Fitting a helical minibinder to a PssD/Cps14F glycosyltransferase

A hydrophobic surface bordered by charged and polar groups poses two problems: a binder must cover the oily centre, and it must do so without stranding the groups at the rim away from water or a partner. Here that surface belonged to a PssD/Cps14F family polysaccharide biosynthesis glycosyltransferase from Lactobacillales, and the binder was a helical protein of 64 residues.

Target sequence: MKKKSVKICMVSSSGGHLKELNELRMISEKYDTFQITELDKFSNIRIGNRQYYVRKIDRDEKYFFFNFLLIFIKTMVCFFRERPNIILTTGALVAYPACVIGKLMGAKVIFVESFARTKKLSLTGKLVYKFVDLFIVQWPTLSEKHPKAKYYGGLF

Starting binder: MRRYSSSEYAAFLFVLLSIAYAQSGGRLTRSDARRLLREAFDDDEDEDVVEEAFDLFSDVFFRR

Predicted structure:
């Protein structure tokens, strides 16, 4: 008897990354999903059955390392509670803790590079590229330069 | 740690198809979806898992 409940984490930074993640919101029609995203007063895009929020973070802010560690801890607590099987992310910096923790806990990790990245991988993309289970780009030039990157936009 | 049930594989394939559908601008056909699933599963794959993922995908994206 092994009807195993499949749970999907959909995670992104706010802004354009969240809008790209929202294009995949129909996944929650078939699978239990929960969202992790940055808390943003000007966005109320809700995806999936449950939503968790981390603080908004910039690489240039004071105490960046400490605040990034807090995001790591919050993500870890969420993953202990939810135990997702699949991590789906559209980037960026908020996605890194989810990718690392998800992989360490045995989840399959799918990373989708932002549409804005036409020629070079994002920093987050570069950091996770070697260990994610599926790395998807939205421009063929990136898939030509990076053997593990998959491009599906030309399938018609 | 690496245990990967058929339902987890079906969900993974469903997510892959969802991404391909979005990136194609909604132009992914039934035959393209089947071909992509076959390419994602190499040799000796469980055809029941592939069909489950395809059926779920069709219910969501081809009925709109």
């Amino acid at each position: 008897m092994k009807k195993k409940s499949v749970k999907i984490c959909m995670v992104s930074s706010s802004g354009g990354h969240l809008k790209e993640l929202n294009e995949l919101r129909m996944i929650s029609e078939k699978y239990d999903t929960f969202q992790i995203t940055e808390l943003d007063k000007f966005s109320n895009i809700r995806i999936g059955n449950r939503q968790y929020y981390v603080r908004k973070i910039d690489r240039d802010e004071k105490y960046f390392f400490f605040n990034f560690l807090l995001i790591f801890i919050k993500t870890m607590v969420c993953f202990f509670r939810e135990r997702p099987n699949i991590i789906l992310t559209t980037g960026a910096l908020v996605a890194y803790p989810a990718c690392v923790i998800g992989k360490l806990m045995g989840a399959k990790v799918i990373f989708v590079e932002s549409f804005a990245r036409t020629k070079k991988l994002s920093l987050t993309g570069k950091l996770v590229y070697k260990f994610v289970d599926l790395f998807i780009v939205q421009w063929p030039t990136l898939s030509e330069k990076h053997p593990k990157a998959k491009y599906y936009g030309g399938l018609f | 740690m690496r245990r990967y049930s058929s339902s987890e594989y079906a969900a993974f394939l469903f997510v892959l198809l969802s991404i391909a559908y979005a990136q194609s601008g909604g132009r992914l056909t039934r035959s393209d979806a089947r071909r992509l699933l076959r390419e994602a599963f190499d040799d000796d794959e469980d055809e029941d898992v592939v069909e489950e993922a395809f059926d779920l995908f069709s219910d969501v994206f081809f009925r709109r």

All structures and effects on binding were computed rather than measured, so they may be mistaken. Each mutant was made from the best design so far and compared with it.

The mutation L36->M, in the binder's second helix, was predicted to diminish binding. Both leucine and methionine rested against target Y152, so the contacts did not explain the loss, though a more flexible chain may cost more to hold still.

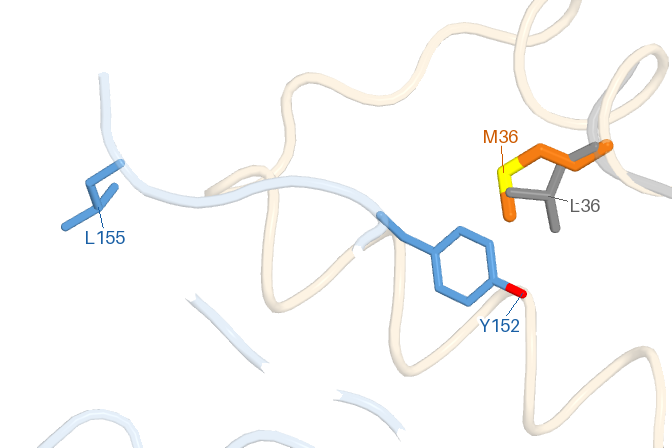
L36->M beside target Y152 and L155, with the old side chain gray, the new one orange and target residues blue. Each close-up shows one of several predicted models, with close polar atoms joined by dashes; only those that persist from model to model count as bonds in the text.

Pairing A10->F with Q23->Y in the first helix had a negative predicted effect. Binder A10 had grazed target Y31, and binder Q23 had lain against target Q138. The mutant could not be placed reliably, and either new ring might have crowded the interface.

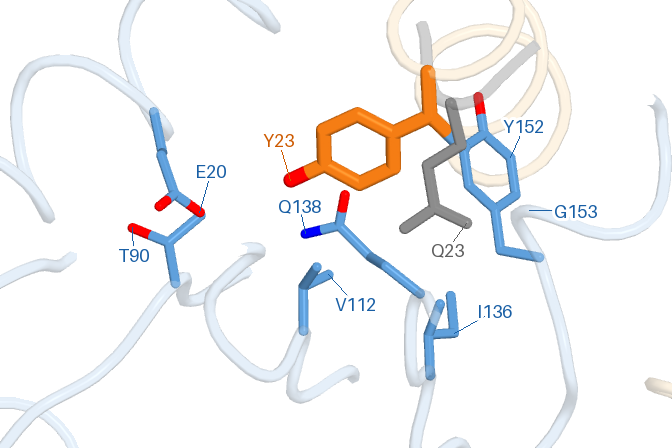
Q23->Y among target residues including V112, I136, Q138 and Y152.

Together, the loop mutations R27->H and T29->Y were predicted to be very harmful. Binder R27 had leaned on target F156, while binder T29 had no lasting partner. The mutant's position was uncertain, and neither change could be singled out.

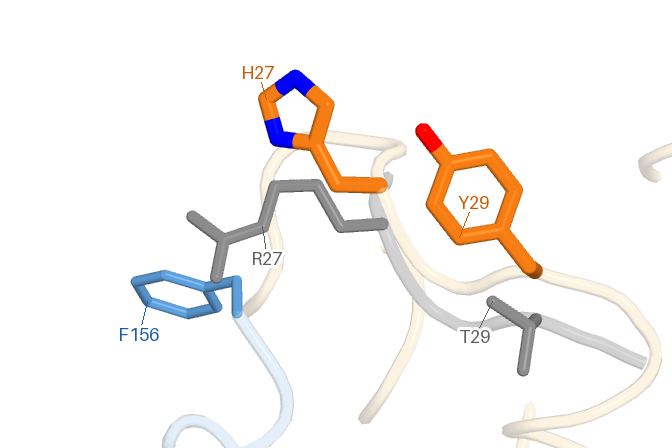
R27->H and T29->Y with target F156.

A10->Y was predicted to be damaging. Alanine had only brushed target Y31, and tyrosine gave no dependable complex. With the earlier phenylalanine mutant, this suggested that a ring fits poorly here.

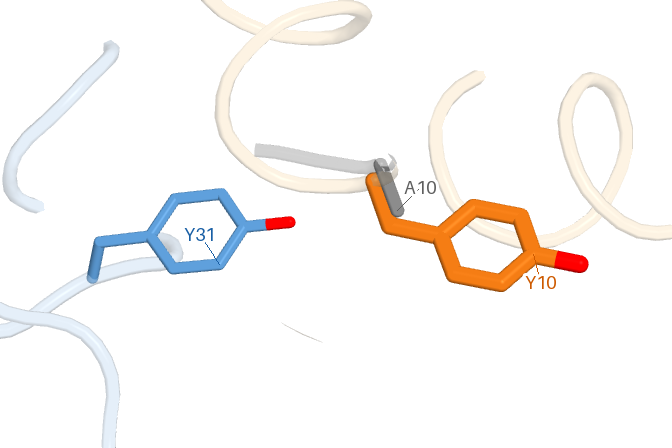
A10->Y beside target Y31.

For A11->S, one step along the first helix, the predicted effect was strongly negative. The alanine methyl had nestled against target V6 and Y31. No trustworthy arrangement emerged for serine, perhaps because its hydroxyl was costly to bury there.

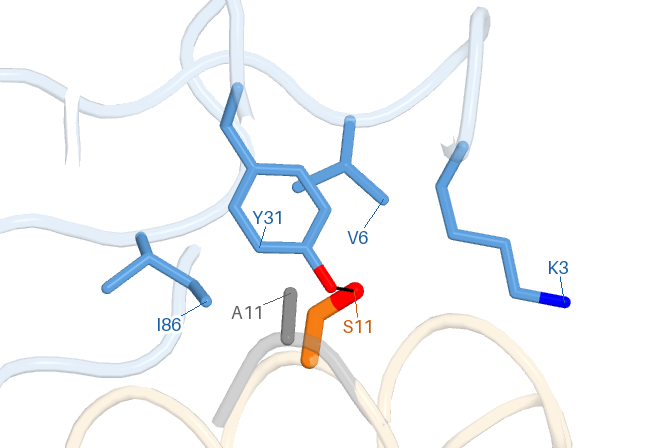
A11->S with target K3, V6, Y31 and I86.

The charge reversal E8->K, early in the first helix, was predicted to diminish binding sharply. Glutamate had touched target N85 and hydrogen-bonded to it, whereas lysine left the binding geometry unresolved. Nearby target lysines may have repelled the new positive charge.

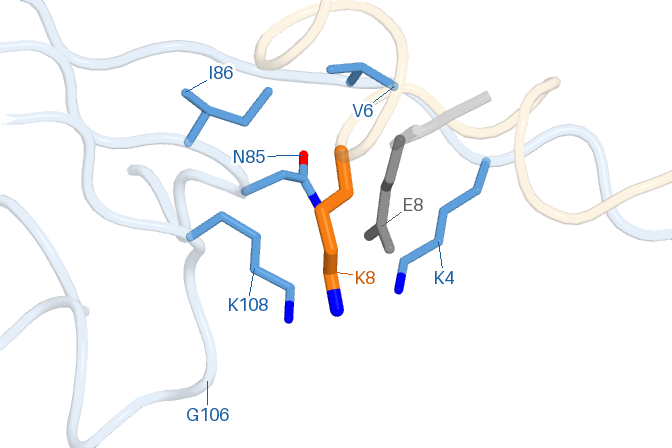
E8->K laid onto the earlier design's pose, near target K4, N85 and K108.

A20->D was predicted to be highly damaging. This first-helix alanine had sat against target Y152. The aspartate mutant found no convincing placement, plausibly because a carboxylate would have to shed water beside the aromatic ring.

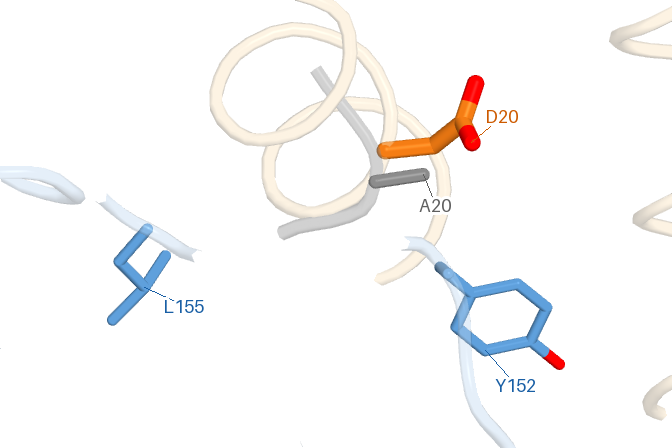
A20->D with target Y152 and L155.

The combination of S18->F and Q23->M was predicted to be tolerated, with no real gain, and was not kept. Where serine had met target I27, phenylalanine also reached L24 and M26. Methionine extended beyond target Q138 to I136 and the stretch from Y152 to L155, with a hydrogen bond between its backbone and that of G154. However, binder F14, V15 and I19 lost their respective contacts with target I27, L88 and V112, which may have cancelled the gains.

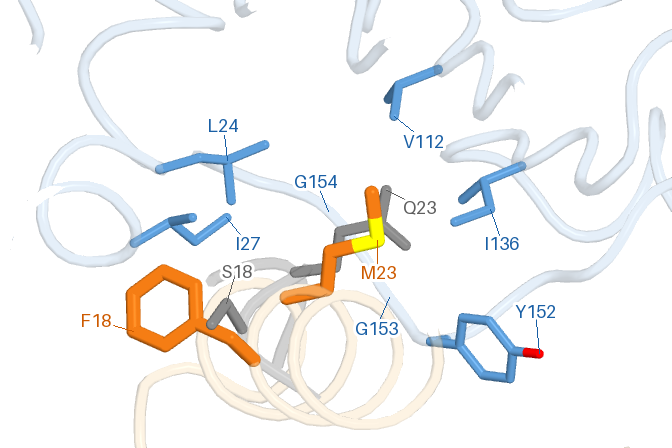
Q23->M and S18->F among target residues including L24, I27, I136 and Y152.

L36->V was predicted to boost binding, and this mutant became the best design so far. Valine kept the contact with target Y152, while binder S24 and L28 gained contacts with target F156 and binder Q23 eased away from target Q138. The shorter side chain may have let the target's C-terminal end settle closer.

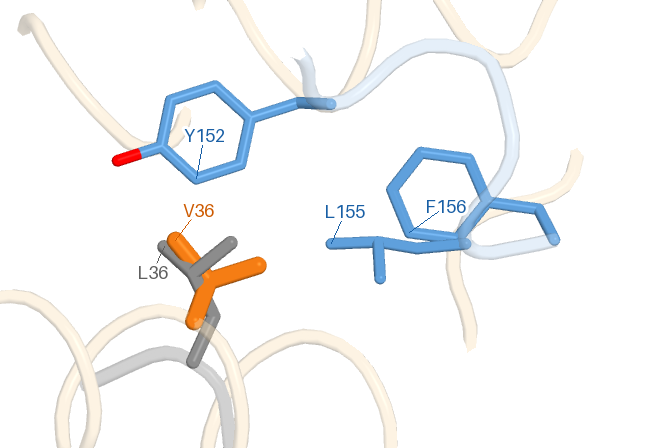
L36->V with target Y152, L155 and F156.

In the third helix, F61->Y was predicted to be helpful and was carried forward too. Both rings lay against target M26, and binder L56 picked up a contact with target K30. Tyrosine may suit a partly exposed edge because it preserves the ring while offering water a hydroxyl.

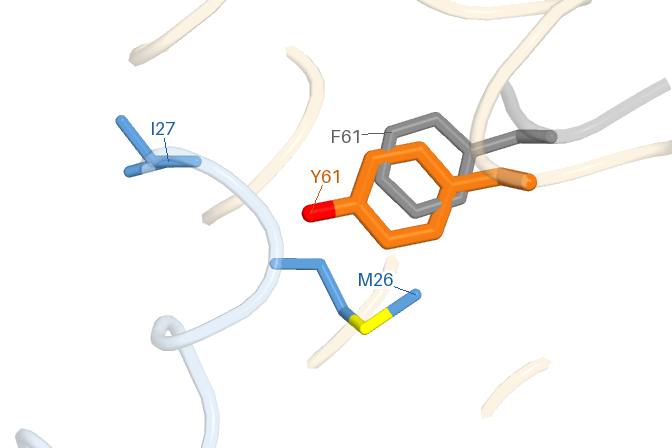
F61->Y beside target M26 and I27.

E8->Q had a strongly negative predicted effect. In the best design so far, glutamate formed a salt bridge with target K4 as well as its hydrogen bond to target N85. Glutamine, similar in shape but neutral, gave no reliable complex. Taken with the lysine mutant, this pointed to a need for the negative charge.

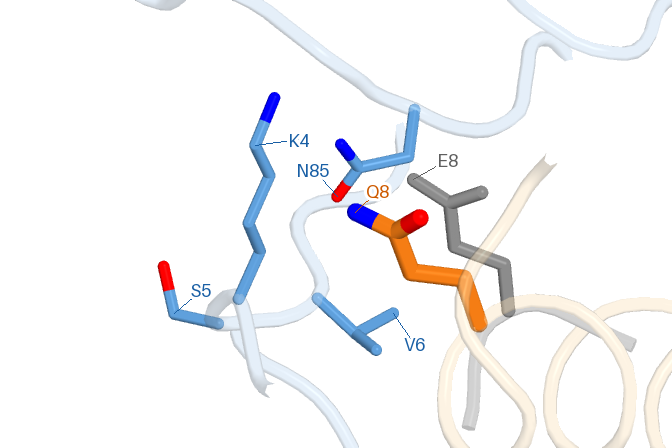
E8->Q with target K4, S5, V6 and N85.

Removing a side chain through Q23->G was predicted to be harmful. Glutamine had skimmed a patch that included target V112, I136 and Q138, while glycine only brushed target Y152 to G154. Binder A20 and A22 gained contacts, but binder I19 lost target V112 and binder S24 lost target F156. Glycine may also have loosened the helix.

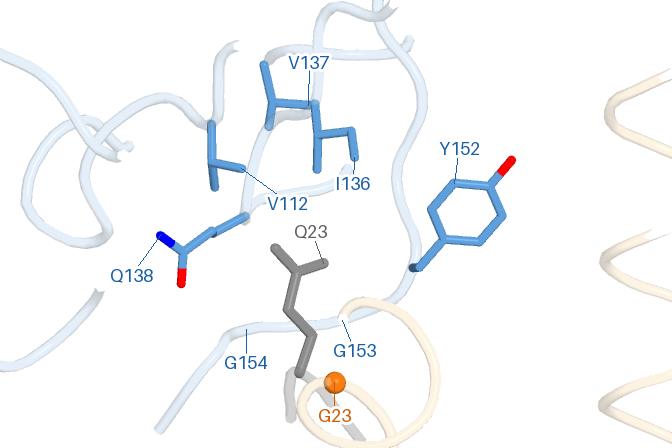
Q23->G among target residues including V112, I136, Q138 and Y152.

A40->V, in the second helix, was predicted to diminish binding. Both residues made only glancing contact with target Y152, and binder A20 gained a contact with that ring. These changes offered no clear explanation.

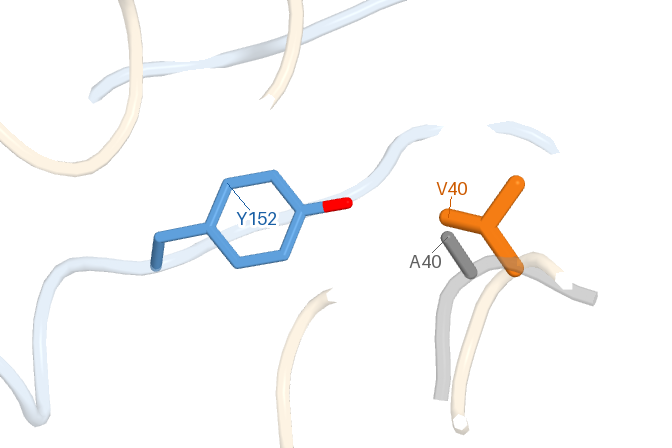
A40->V beside target Y152.

The predicted effect of V36->Y was negative. Tyrosine still met target Y152, and binder A20 now did too. Since valine had also fared better than leucine, and leucine better than methionine, a compact branched side chain seemed the best fit.

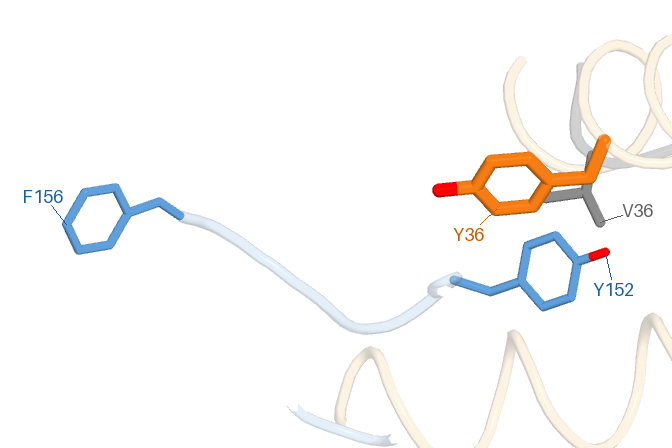
V36->Y with target Y152 and F156.

S18->N and D32->E, made together, were predicted to be advantageous, and both joined the best design so far. Asparagine retained the contact with target I27, as glutamate in the second helix did with target F156. Binder E39 gained contacts with target Y152 and L155, while binder L16 lost target L134. The second helix may have seated better, but neither mutation could be credited alone.

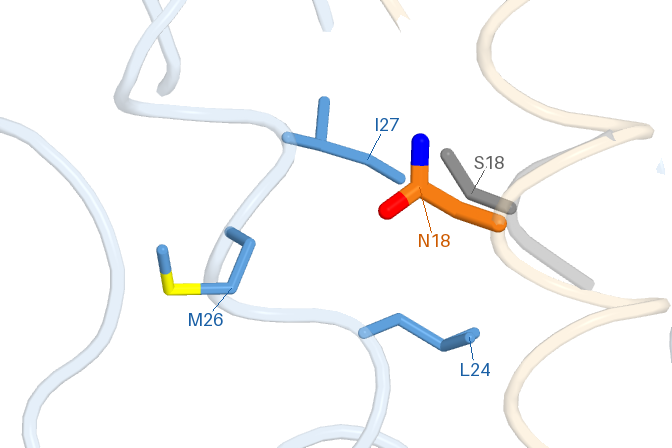
S18->N with target L24, M26 and I27.

On this new background, Q23->G was again predicted to be damaging. Glutamine had rested against target Q138 and F156, whereas glycine made only faint contacts. Despite gains at binder F12, A20 and A22, binder I19 lost target V112, and binder S24 and L28 both lost target F156. The glutamine thus appeared to support its neighbours' packing.

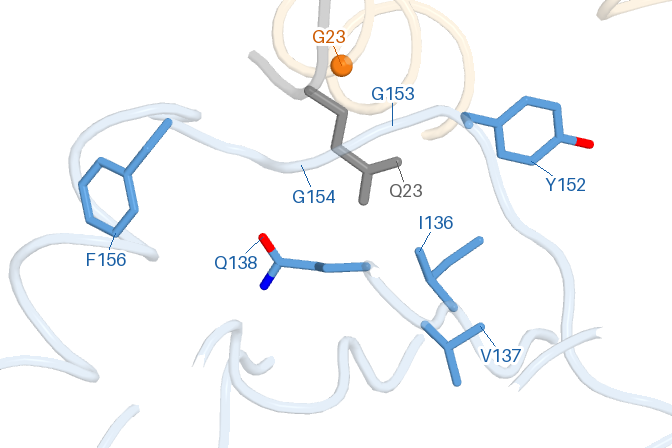
Q23->G near target I136, Q138, Y152 and F156.

Combining Q23->G with E39->D was predicted to diminish binding greatly. The contacts lost with glycine alone were lost again, and binder residue 39 traded its packing against target Y152 and L155 for a hydrogen bond to Y152. Because glycine alone had cost less, the shorter acid probably added to the harm.

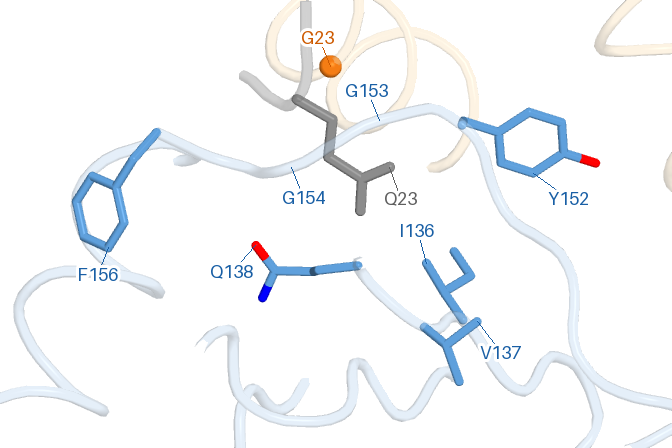
Q23->G with target residues including Q138, Y152, G154 and F156.

The best design overall carried S18->N, D32->E, L36->V and F61->Y. It was predicted to bind far better than the starting binder, and its interface was modelled with confidence.

Final binder: MRRYSSSEYAAFLFVLLNIAYAQSGGRLTRSEARRVLREAFDDDEDEDVVEEAFDLFSDVYFRR

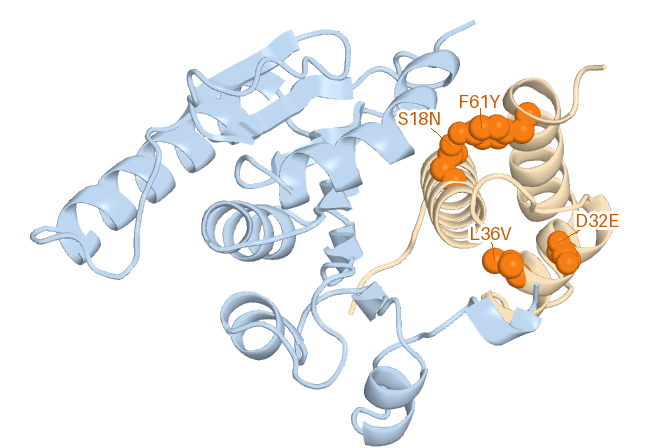
The whole final complex, with the target pale blue, the binder pale orange and side chains that differ from the start as orange spheres.

Overall, the predictions favored a first helix with a hydrophobic face. Binder F12, F14, V15 and I19, which were never varied, covered a patch including target L24, I27, L88, I110, V112, L134 and I136. Around them, the favored binder residues were glutamate at 8 near target K4 and N85, alanine at 10, 11 and 20, and glutamine at 23 reaching target Q138 and F156, although methionine there was tolerated alongside phenylalanine at 18.

Against target Y152, L155 and F156, the predictions favored a compact valine at binder position 36, the longer acid at 39 and alanine at 40. Glutamate at 32 and asparagine at 18 were supported only as a pair. The third helix was best served by tyrosine at 61 beside target M26, while binder D59 held a salt bridge with target K30. The changes to avoid, by these predictions, were removing the negative charge at 8, adding polarity at 11 or charge at 20, adding bulk at 10, 36 or 40, placing glycine at 23, and combining histidine at 27 with tyrosine at 29.